A loop tyrosine, with a proline beside it and acidic side chains nearby, marks one end of this binding site on micrococcal nuclease from Cyanobacteriota. From there the site runs across several helices to a loop with an accessible leucine. The binder was a helical minibinder of 82 residues.

Target sequence: MALPRHSFHLNVIKDGDTLIASGNNITESVRLYGIDCPELAQAPYGEAARQRIQKLLEPYDTIEVIEVDRDRHGRLVGEVWVEDGCINTQLLAEGHAVAYGRHLKGEFRDRYVQAEAIARKARLNFWQQPRPEMPWDYRQRHPH

Starting binder sequence: QVSKPLKMAAKAILGNVDLKNLSEEQFERKLKDAMDLIKNNPDKGDGFLAAFVELLKESGSKQYKEAKKRLKKALKEAKKKQ

Predicted starting complex, target first:
Amino acid sequence: MALPRHSFHLNVIKDGDTLIASGNNITESVRLYGIDCPELAQAPYGEAARQRIQKLLEPYDTIEVIEVDRDRHGRLVGEVWVEDGCINTQLLAEGHAVAYGRHLKGEFRDRYVQAEAIARKARLNFWQQPRPEMPWDYRQRHPH
Amino acid sequence: QVSKPLKMAAKAILGNVDLKNLSEEQFERKLKDAMDLIKNNPDKGDGFLAAFVELLKESGSKQYKEAKKRLKKALKEAKKKQ
């Protein structure tokens, strides 16, 4: 059985891996599956990621979300697609996100790991830093 | 002699689409993506430009000449800001 697919209008980009979208009288908070973007406070990389996903999505009237999971807070956790491209892996390949392994299932793992490796080996964006602080480590050191 | 990592990055920007027959709208979006990458990573710009143009040329795309012209302009502007 194929994973559930949703067609949404984009409402707002909150940060590089979180957005609000709506369709069919439903509004969803969407978390991008399997990736973790630098926190907005991790300047300049967090804002760069947010701006990049906005530029990737803004040309399109609708976006497609393939639902992978729902989290404890009801957010739709999924892959975001436009036309012929997966936004999750695109952000990885450009160095705007890191692969977050505990959310990676089966066939997703290979695609996400390979996408991240492109940016890491080319030392693009987040990977320009020789020892970047992972977003999850940053969050642990800077609790709210 | 284009580096393998930058060729893979250019492939990622171009995506898994028919490069020979990109519509004008598809081409413009991918070209803007490439220009943004150069802007944000100017020290990688020469290598990335070469890789991006090579992939279009190898695919049989006639748009590679326009891509080369516009990416050279973007790279020149990015180097001014260094």

Nothing was tested at the bench, so all structures and effects on binding here are a model's predictions.

In the starting complex, the binder's first helix lay against target residues Q90, E94, I118, K121 and A122. Its second helix ran from the target's Y60 past R52 and K55 to L124, and the following loop and third helix met the target between R123 and Q128. In each round, a script chose edits to the binder and applied them to the running best.

Round 1 was R29→D. In the binder's second helix, R29 had rested against the target's P59 and Y60, hydrogen bonded to Y60 and formed a salt bridge with E83. The edit was predicted to destabilize the complex severely, and the binder could no longer be placed reliably. Aspartate probably lacked the reach to cover the proline and tyrosine, and it also brought a negative charge toward E83.

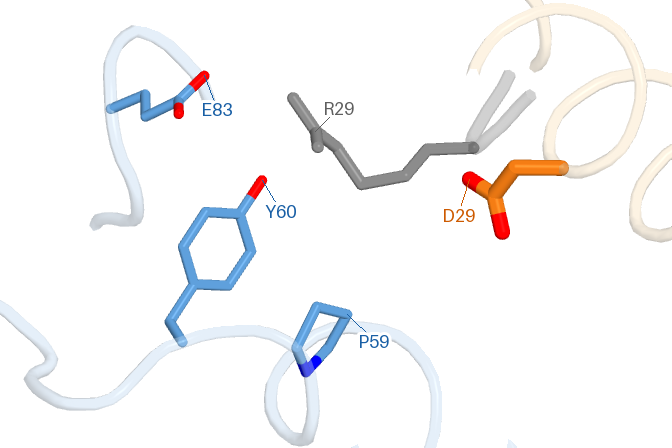
R29→D is shown with the old side chain in gray, the new one in orange, and target residues P59, Y60 and E83 in blue. Each close-up shows one of several predicted models, with close polar atoms joined by dashes; the discussion ignores those that don't recur across predictions.

Round 2 tried I13→N in the first helix, where the isoleucine had leaned on the target's E94. This was predicted to impair binding. The asparagine hydrogen bonded to E94, and binder F48 reached target L124, but the second helix lost its packing on target R52 and L124 and its backbone hydrogen bond to Q128. The new polar contact apparently did not make up for that looser fit.

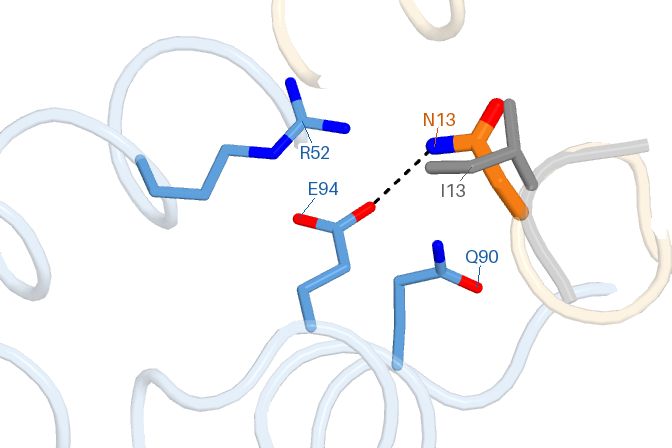
I13→N is shown with target residues R52, Q90 and E94.

Round 3 combined D36→Q/K44→I. Binder D36 had paired with the target's K55, while K44, in the third helix, had lain against target R123. The model predicted a large loss of stability and gave no dependable arrangement of the complex. Either removing the salt bridge or replacing a flexible lysine with a branched side chain could have been responsible.

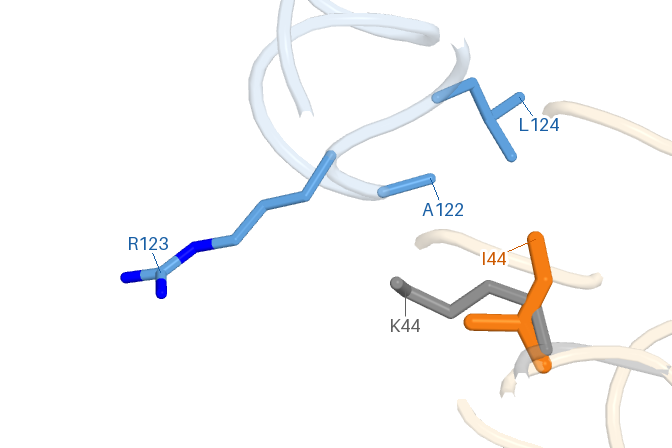
K44→I is overlaid on the earlier design's pose, beside target residues A122, R123 and L124.

Round 4 made the edit M8→V, at a first-helix methionine that had packed against target I118. It was predicted to destabilize the complex. Valine still touched I118, and binder F48 gained contact with target L124, but binder N41 lost its packing on L124 and a hydrogen bond to target N125. The shorter side chain may have shifted how the binder sat.

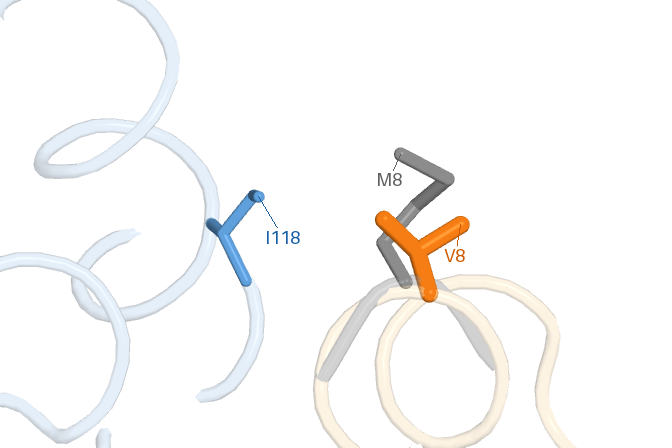
M8→V is shown next to target residue I118.

Round 5 paired R29→M/D33→E. The arginine had engaged target P59, Y60 and E83, and D33, a helical turn away, had packed against target R52 and formed a salt bridge with it. Together the edits were predicted to impair binding badly, with no trustworthy pose. Methionine could not reproduce arginine's polar contacts, which is a plausible cause, although the longer acid at position 33 may have contributed.

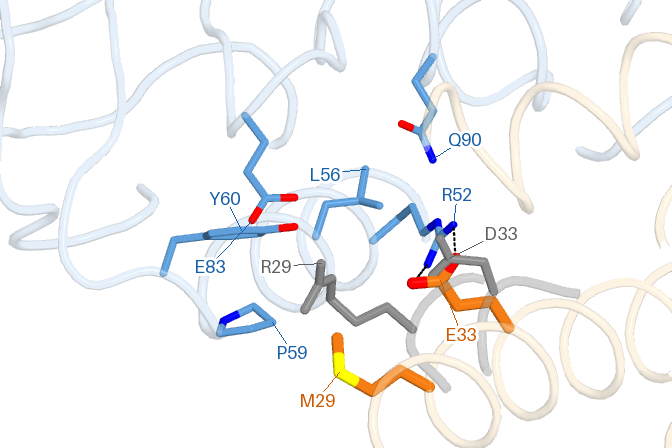
R29→M/D33→E is shown among target residues R52, L56, P59, Y60, E83 and Q90.

Round 6 put R29→E at the same arginine, which had spanned the target's P59, Y60 and E83. The predicted result was a sharply destabilized complex, too uncertain in geometry to read contacts from. Glutamate's extra length over aspartate brought no rescue, suggesting that negative charge was a poor match for this acidic corner.

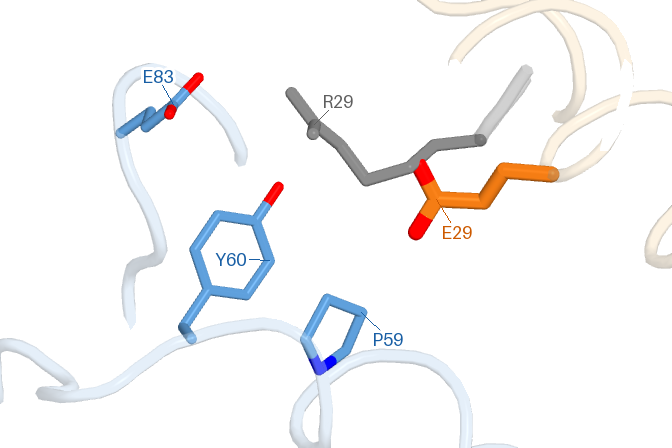
R29→E is shown with target residues P59, Y60 and E83.

Round 7 tested R29→W/D36→Q, replacing both the arginine at target Y60 and E83 and the aspartate paired with target K55. Binding was predicted to be greatly impaired, and the model did not settle on a placement. Tryptophan can stack on proline and tyrosine in principle, but both edits removed charge pairs, and their effects could not be separated.

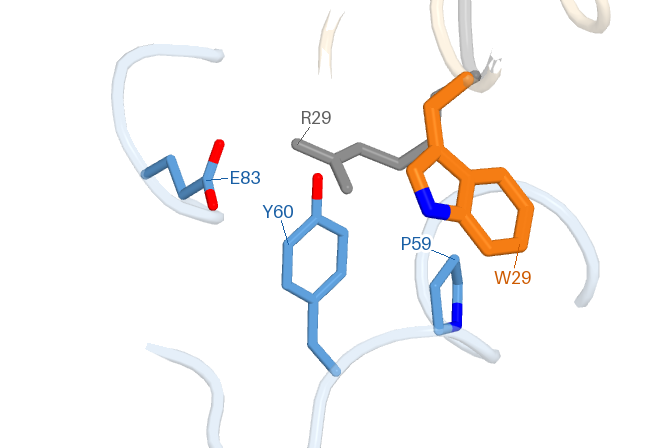
R29→W is shown beside target residues P59, Y60 and E83.

Round 8 introduced A9→K in the first helix, where alanine had only grazed the target's I118 and L124. This was predicted to destabilize the complex heavily. No reliable pose emerged, but a long, charged side chain would likely be hard to fit beside those hydrophobic residues. A residue that makes little contact may still have little room to grow.

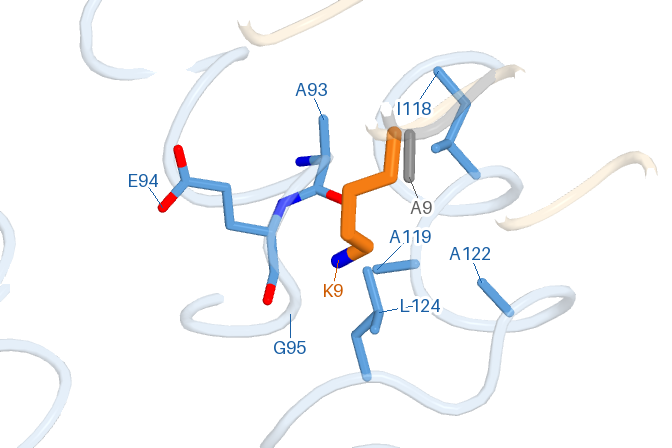
A9→K is overlaid on the earlier design's pose, among target residues including A93, E94, I118, A122 and L124.

Round 9 was D36→N/K44→F, at the residues that had met target K55 and R123, respectively. The pair was predicted to impair binding severely and left the docking unresolved. As in round 3, an amide replaced the acid and a hydrophobic residue replaced the lysine. At least one of the original side chains therefore seemed important, though neither round showed which.

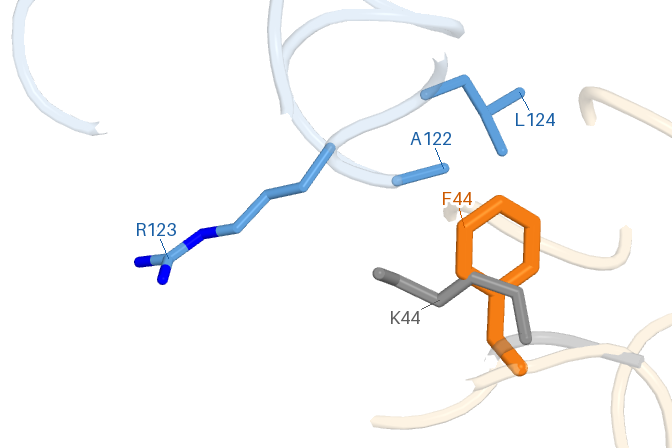
K44→F is superimposed on the earlier design's pose, near target residues A122, R123 and L124.

Round 10 tried A12→L. This first-helix alanine had hydrogen bonded to the target's Q90 through its backbone. A major destabilization was predicted, with no credible bound structure. Leucine has the same backbone groups, so the likelier problem was bulk that kept the helix from approaching the target closely.

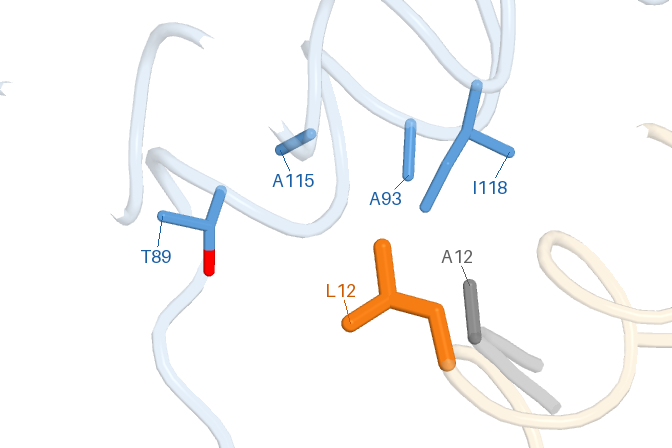
A12→L is shown with target residues T89, A93, A115 and I118.

Round 11 made the edit V17→T, in a binder loop where valine had just brushed target D84. It was predicted to impair binding greatly, and the binder's position became uncertain. Valine and threonine are nearly the same shape, and that faint contact did not explain so large an effect.

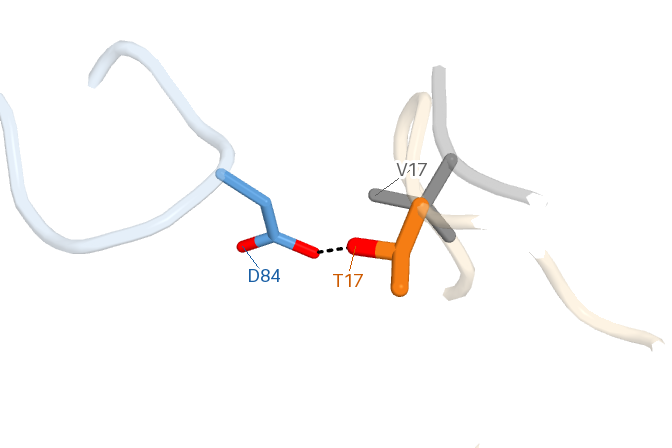
V17→T is shown near target residue D84.

Round 12 tested D33→N, at the aspartate that had packed against target R52 and paired with its charge. The edit was predicted to stabilize the complex, and this variant replaced the starting design as the running best. Asparagine kept the packing and made a hydrogen bond to R52 in place of the salt bridge. With the target's D84 also nearby, a neutral polar group may have engaged the arginine while avoiding repulsion from the acid.

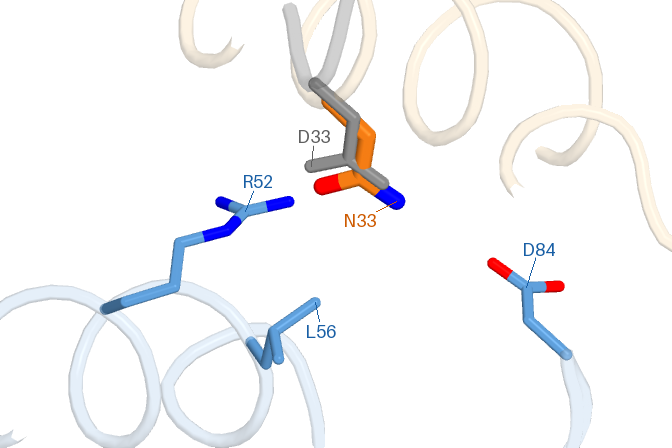
D33→N is shown with target residues R52, L56 and D84.

Round 13 added A12→E/K32→H to that design. There, binder A12 had lightly touched target Q90, A93 and I118, and K32, in the second helix, had formed a salt bridge with target E58. The combination was predicted to destabilize the complex strongly. The glutamate packed against A93, the histidine found no lasting partner, and binder R29 and K30 lost their salt bridges to target D84. Crowding at position 12 would agree with round 10, but the lost pairing with E58 could also have mattered.

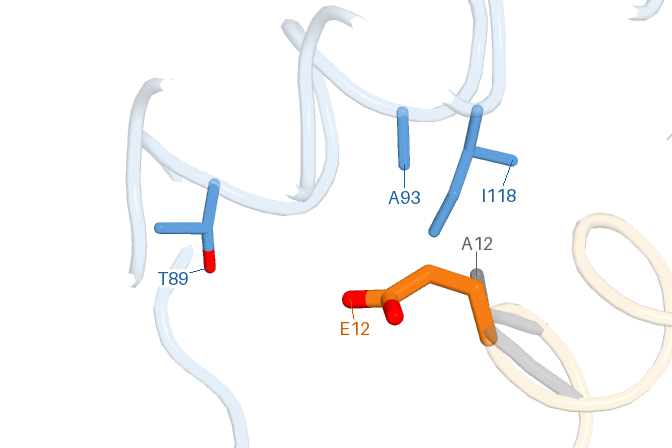
A12→E is shown beside target residues T89, A93 and I118.

Round 14 was N40→K, at the end of the second helix, where asparagine had made only glancing contact with target H96, N125 and Q128. The model predicted much weaker binding. Lysine skimmed those residues plus target A48 and R52 without gripping any. Elsewhere, binder V17 settled against target D84, and binder R29 lost its salt bridge to that residue. A positive charge near R52 may have nudged the helix out of position.

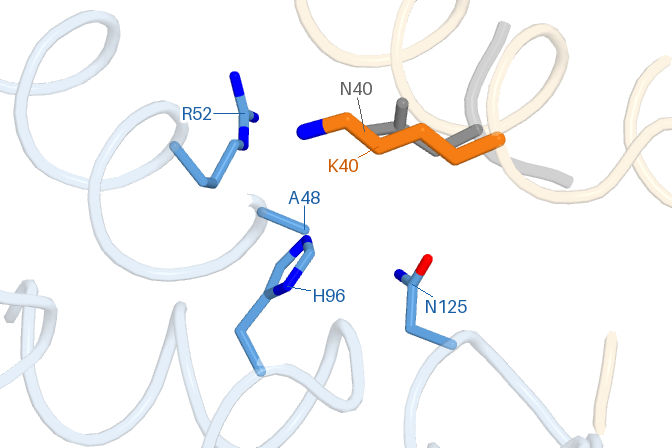
N40→K is shown among target residues A48, R52, H96 and N125.

Round 15 combined R29→E/N40→K. In the running best, R29 had contacted target P59, Y60, E83 and D84, while N40 had sat loosely by target H96, N125 and Q128. The edits were predicted to destabilize the complex drastically, leaving no clear binding mode. Each had been damaging alone, so both probably contributed.

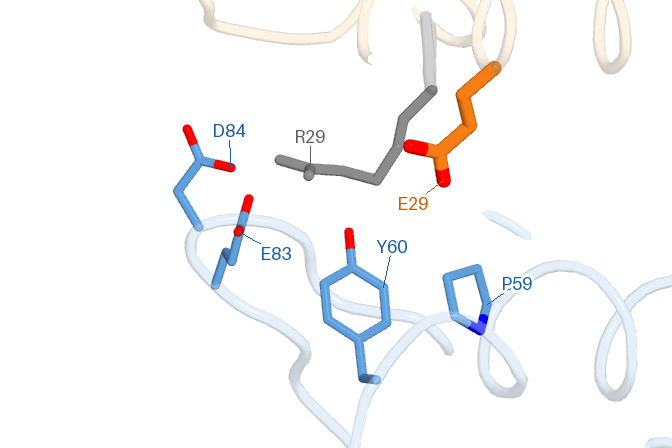
R29→E is shown with target residues P59, Y60, E83 and D84.

Round 16 tried R29→I, replacing the arginine that had covered target P59 and Y60 and made polar contacts with Y60, E83 and D84. This was predicted to impair binding, though less drastically than the acidic replacements had. Isoleucine preserved the packing but none of the polar contacts. At target L124, binder K44 and F48 took over from L37. Hydrophobic contact thus seemed to supply only part of what arginine offered.

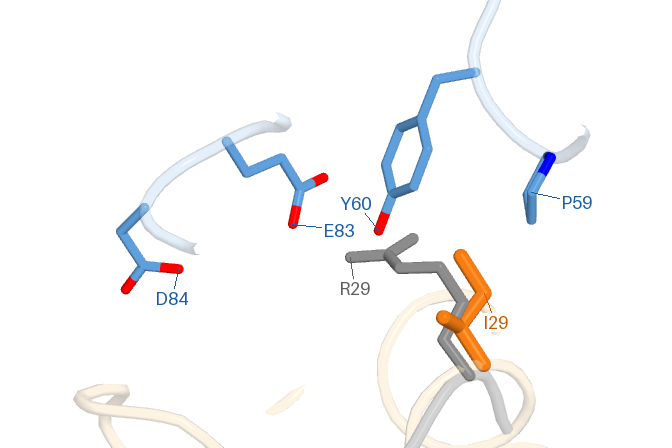
R29→I is shown beside target residues P59, Y60, E83 and D84.

Round 17 paired P5→D/N33→S. The proline, early in the first helix, had rested on target K121 and A122, and the asparagine had packed against and hydrogen bonded to target R52. The pair was predicted to improve binding, and both edits were carried into the running best. Aspartate kept the contacts with K121 and A122, and serine kept the hydrogen bond, although salt bridges from binder K30 to target D84 and from binder D36 to target R52 disappeared. An acid may suit the start of a helix, especially near a lysine, but no salt bridge to K121 appeared, and neither edit was tested alone.

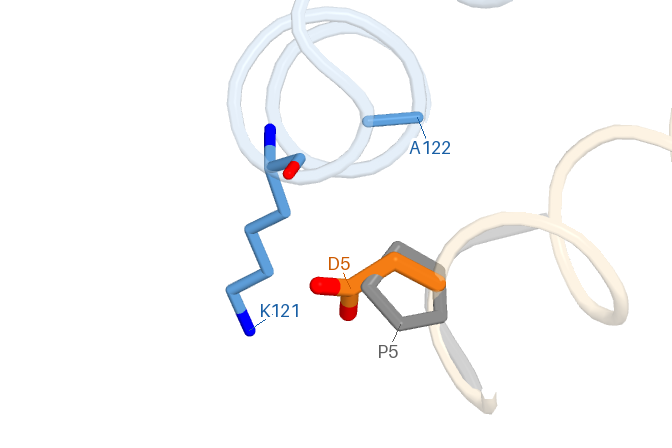
P5→D is shown with target residues K121 and A122.

Round 18 made the edit S33→A, at the serine that had hydrogen bonded to target R52. It was predicted to destabilize the complex greatly. Alanine hardly reached R52, and binder K44 lost a hydrogen bond to the backbone of target R123. Because only a hydroxyl had been removed, the result pointed to the value of a polar contact with R52, which asparagine had also provided.

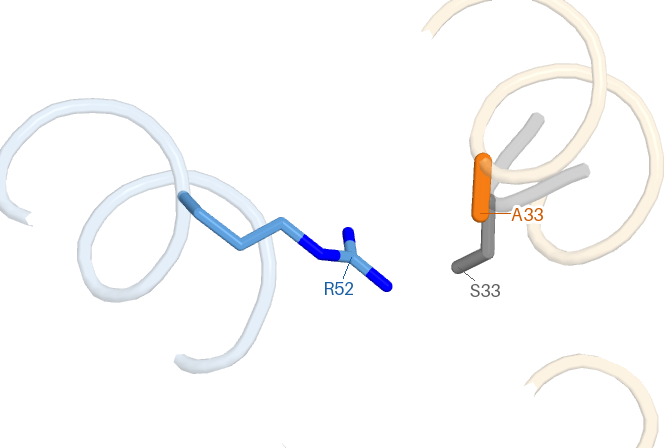
S33→A is shown next to target residue R52.

Round 19 tested D5→V/N41→T. Binder D5 had lain against target K121 and A122. N41, in the loop after the second helix, had packed against target L124 and hydrogen bonded to Q128 and to both the backbone and side chain of N125. Binding was predicted to be severely impaired. Valine retained the packing on K121 and A122, while threonine touched L124 and Q128 but made none of those hydrogen bonds. Binder D36 regained its salt bridge to target R52, but the binder lost A12's hydrogen bond to Q90, I13's packing on E94 and K44's hydrogen bond to R123. Loss of the asparagine's network was a plausible cause, though removing the charge at position 5 could have shared the blame.

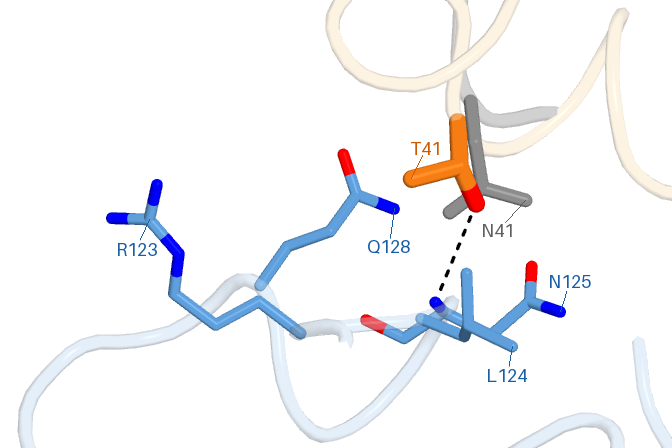
N41→T is shown among target residues R123, L124, N125 and Q128.

The best design overall came from round 17 and differed from the start by P5→D/D33→S, with position 33 having passed through asparagine. It was predicted to form a much more stable complex than the starting binder, and its interface was modelled with confidence.

Final binder sequence: QVSKDLKMAAKAILGNVDLKNLSEEQFERKLKSAMDLIKNNPDKGDGFLAAFVELLKESGSKQYKEAKKRLKKALKEAKKKQ

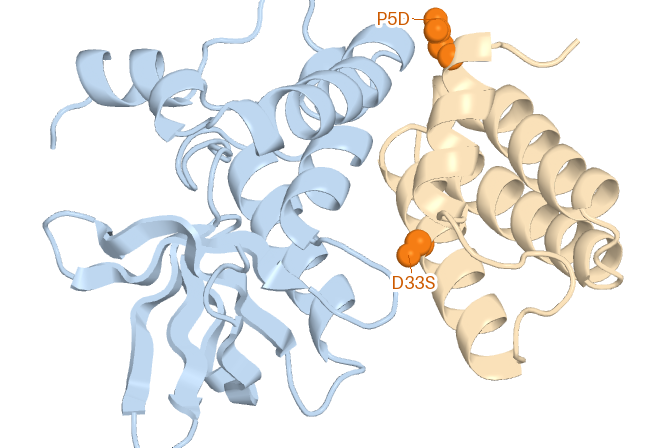
The whole final complex is shown with the target in pale blue, the binder in pale orange, and the side chains from P5→D/D33→S as orange spheres.

For this target, the predictions favored an arginine at binder position 29, where one side chain could lie across target P59 and Y60, hydrogen bond to the tyrosine, and pair with E83 and D84. At position 33 they favored a neutral hydrogen-bonding residue, serine or asparagine, facing target R52. Along the first helix, they preferred methionine at 8 against target I118, isoleucine at 13 against target E94, and small alanines at 9 and 12.

The best model also used binder D5 beside target K121, D36 opposite target K55, N41 bonded to target N125 and Q128, and K44 along target R123. Support for these came only from paired edits, and binder L37, which covered target L124, was never varied.

The predictions argued most strongly against an acid at binder position 29, alanine at 33, bulk at 9 or 12, lysine at 40 and, for reasons the contacts left unclear, threonine at 17. They favored a close-fitting first helix and well-placed polar groups, and did not simply reward salt bridges, since both accepted rounds gave up charge pairing that the previous design had.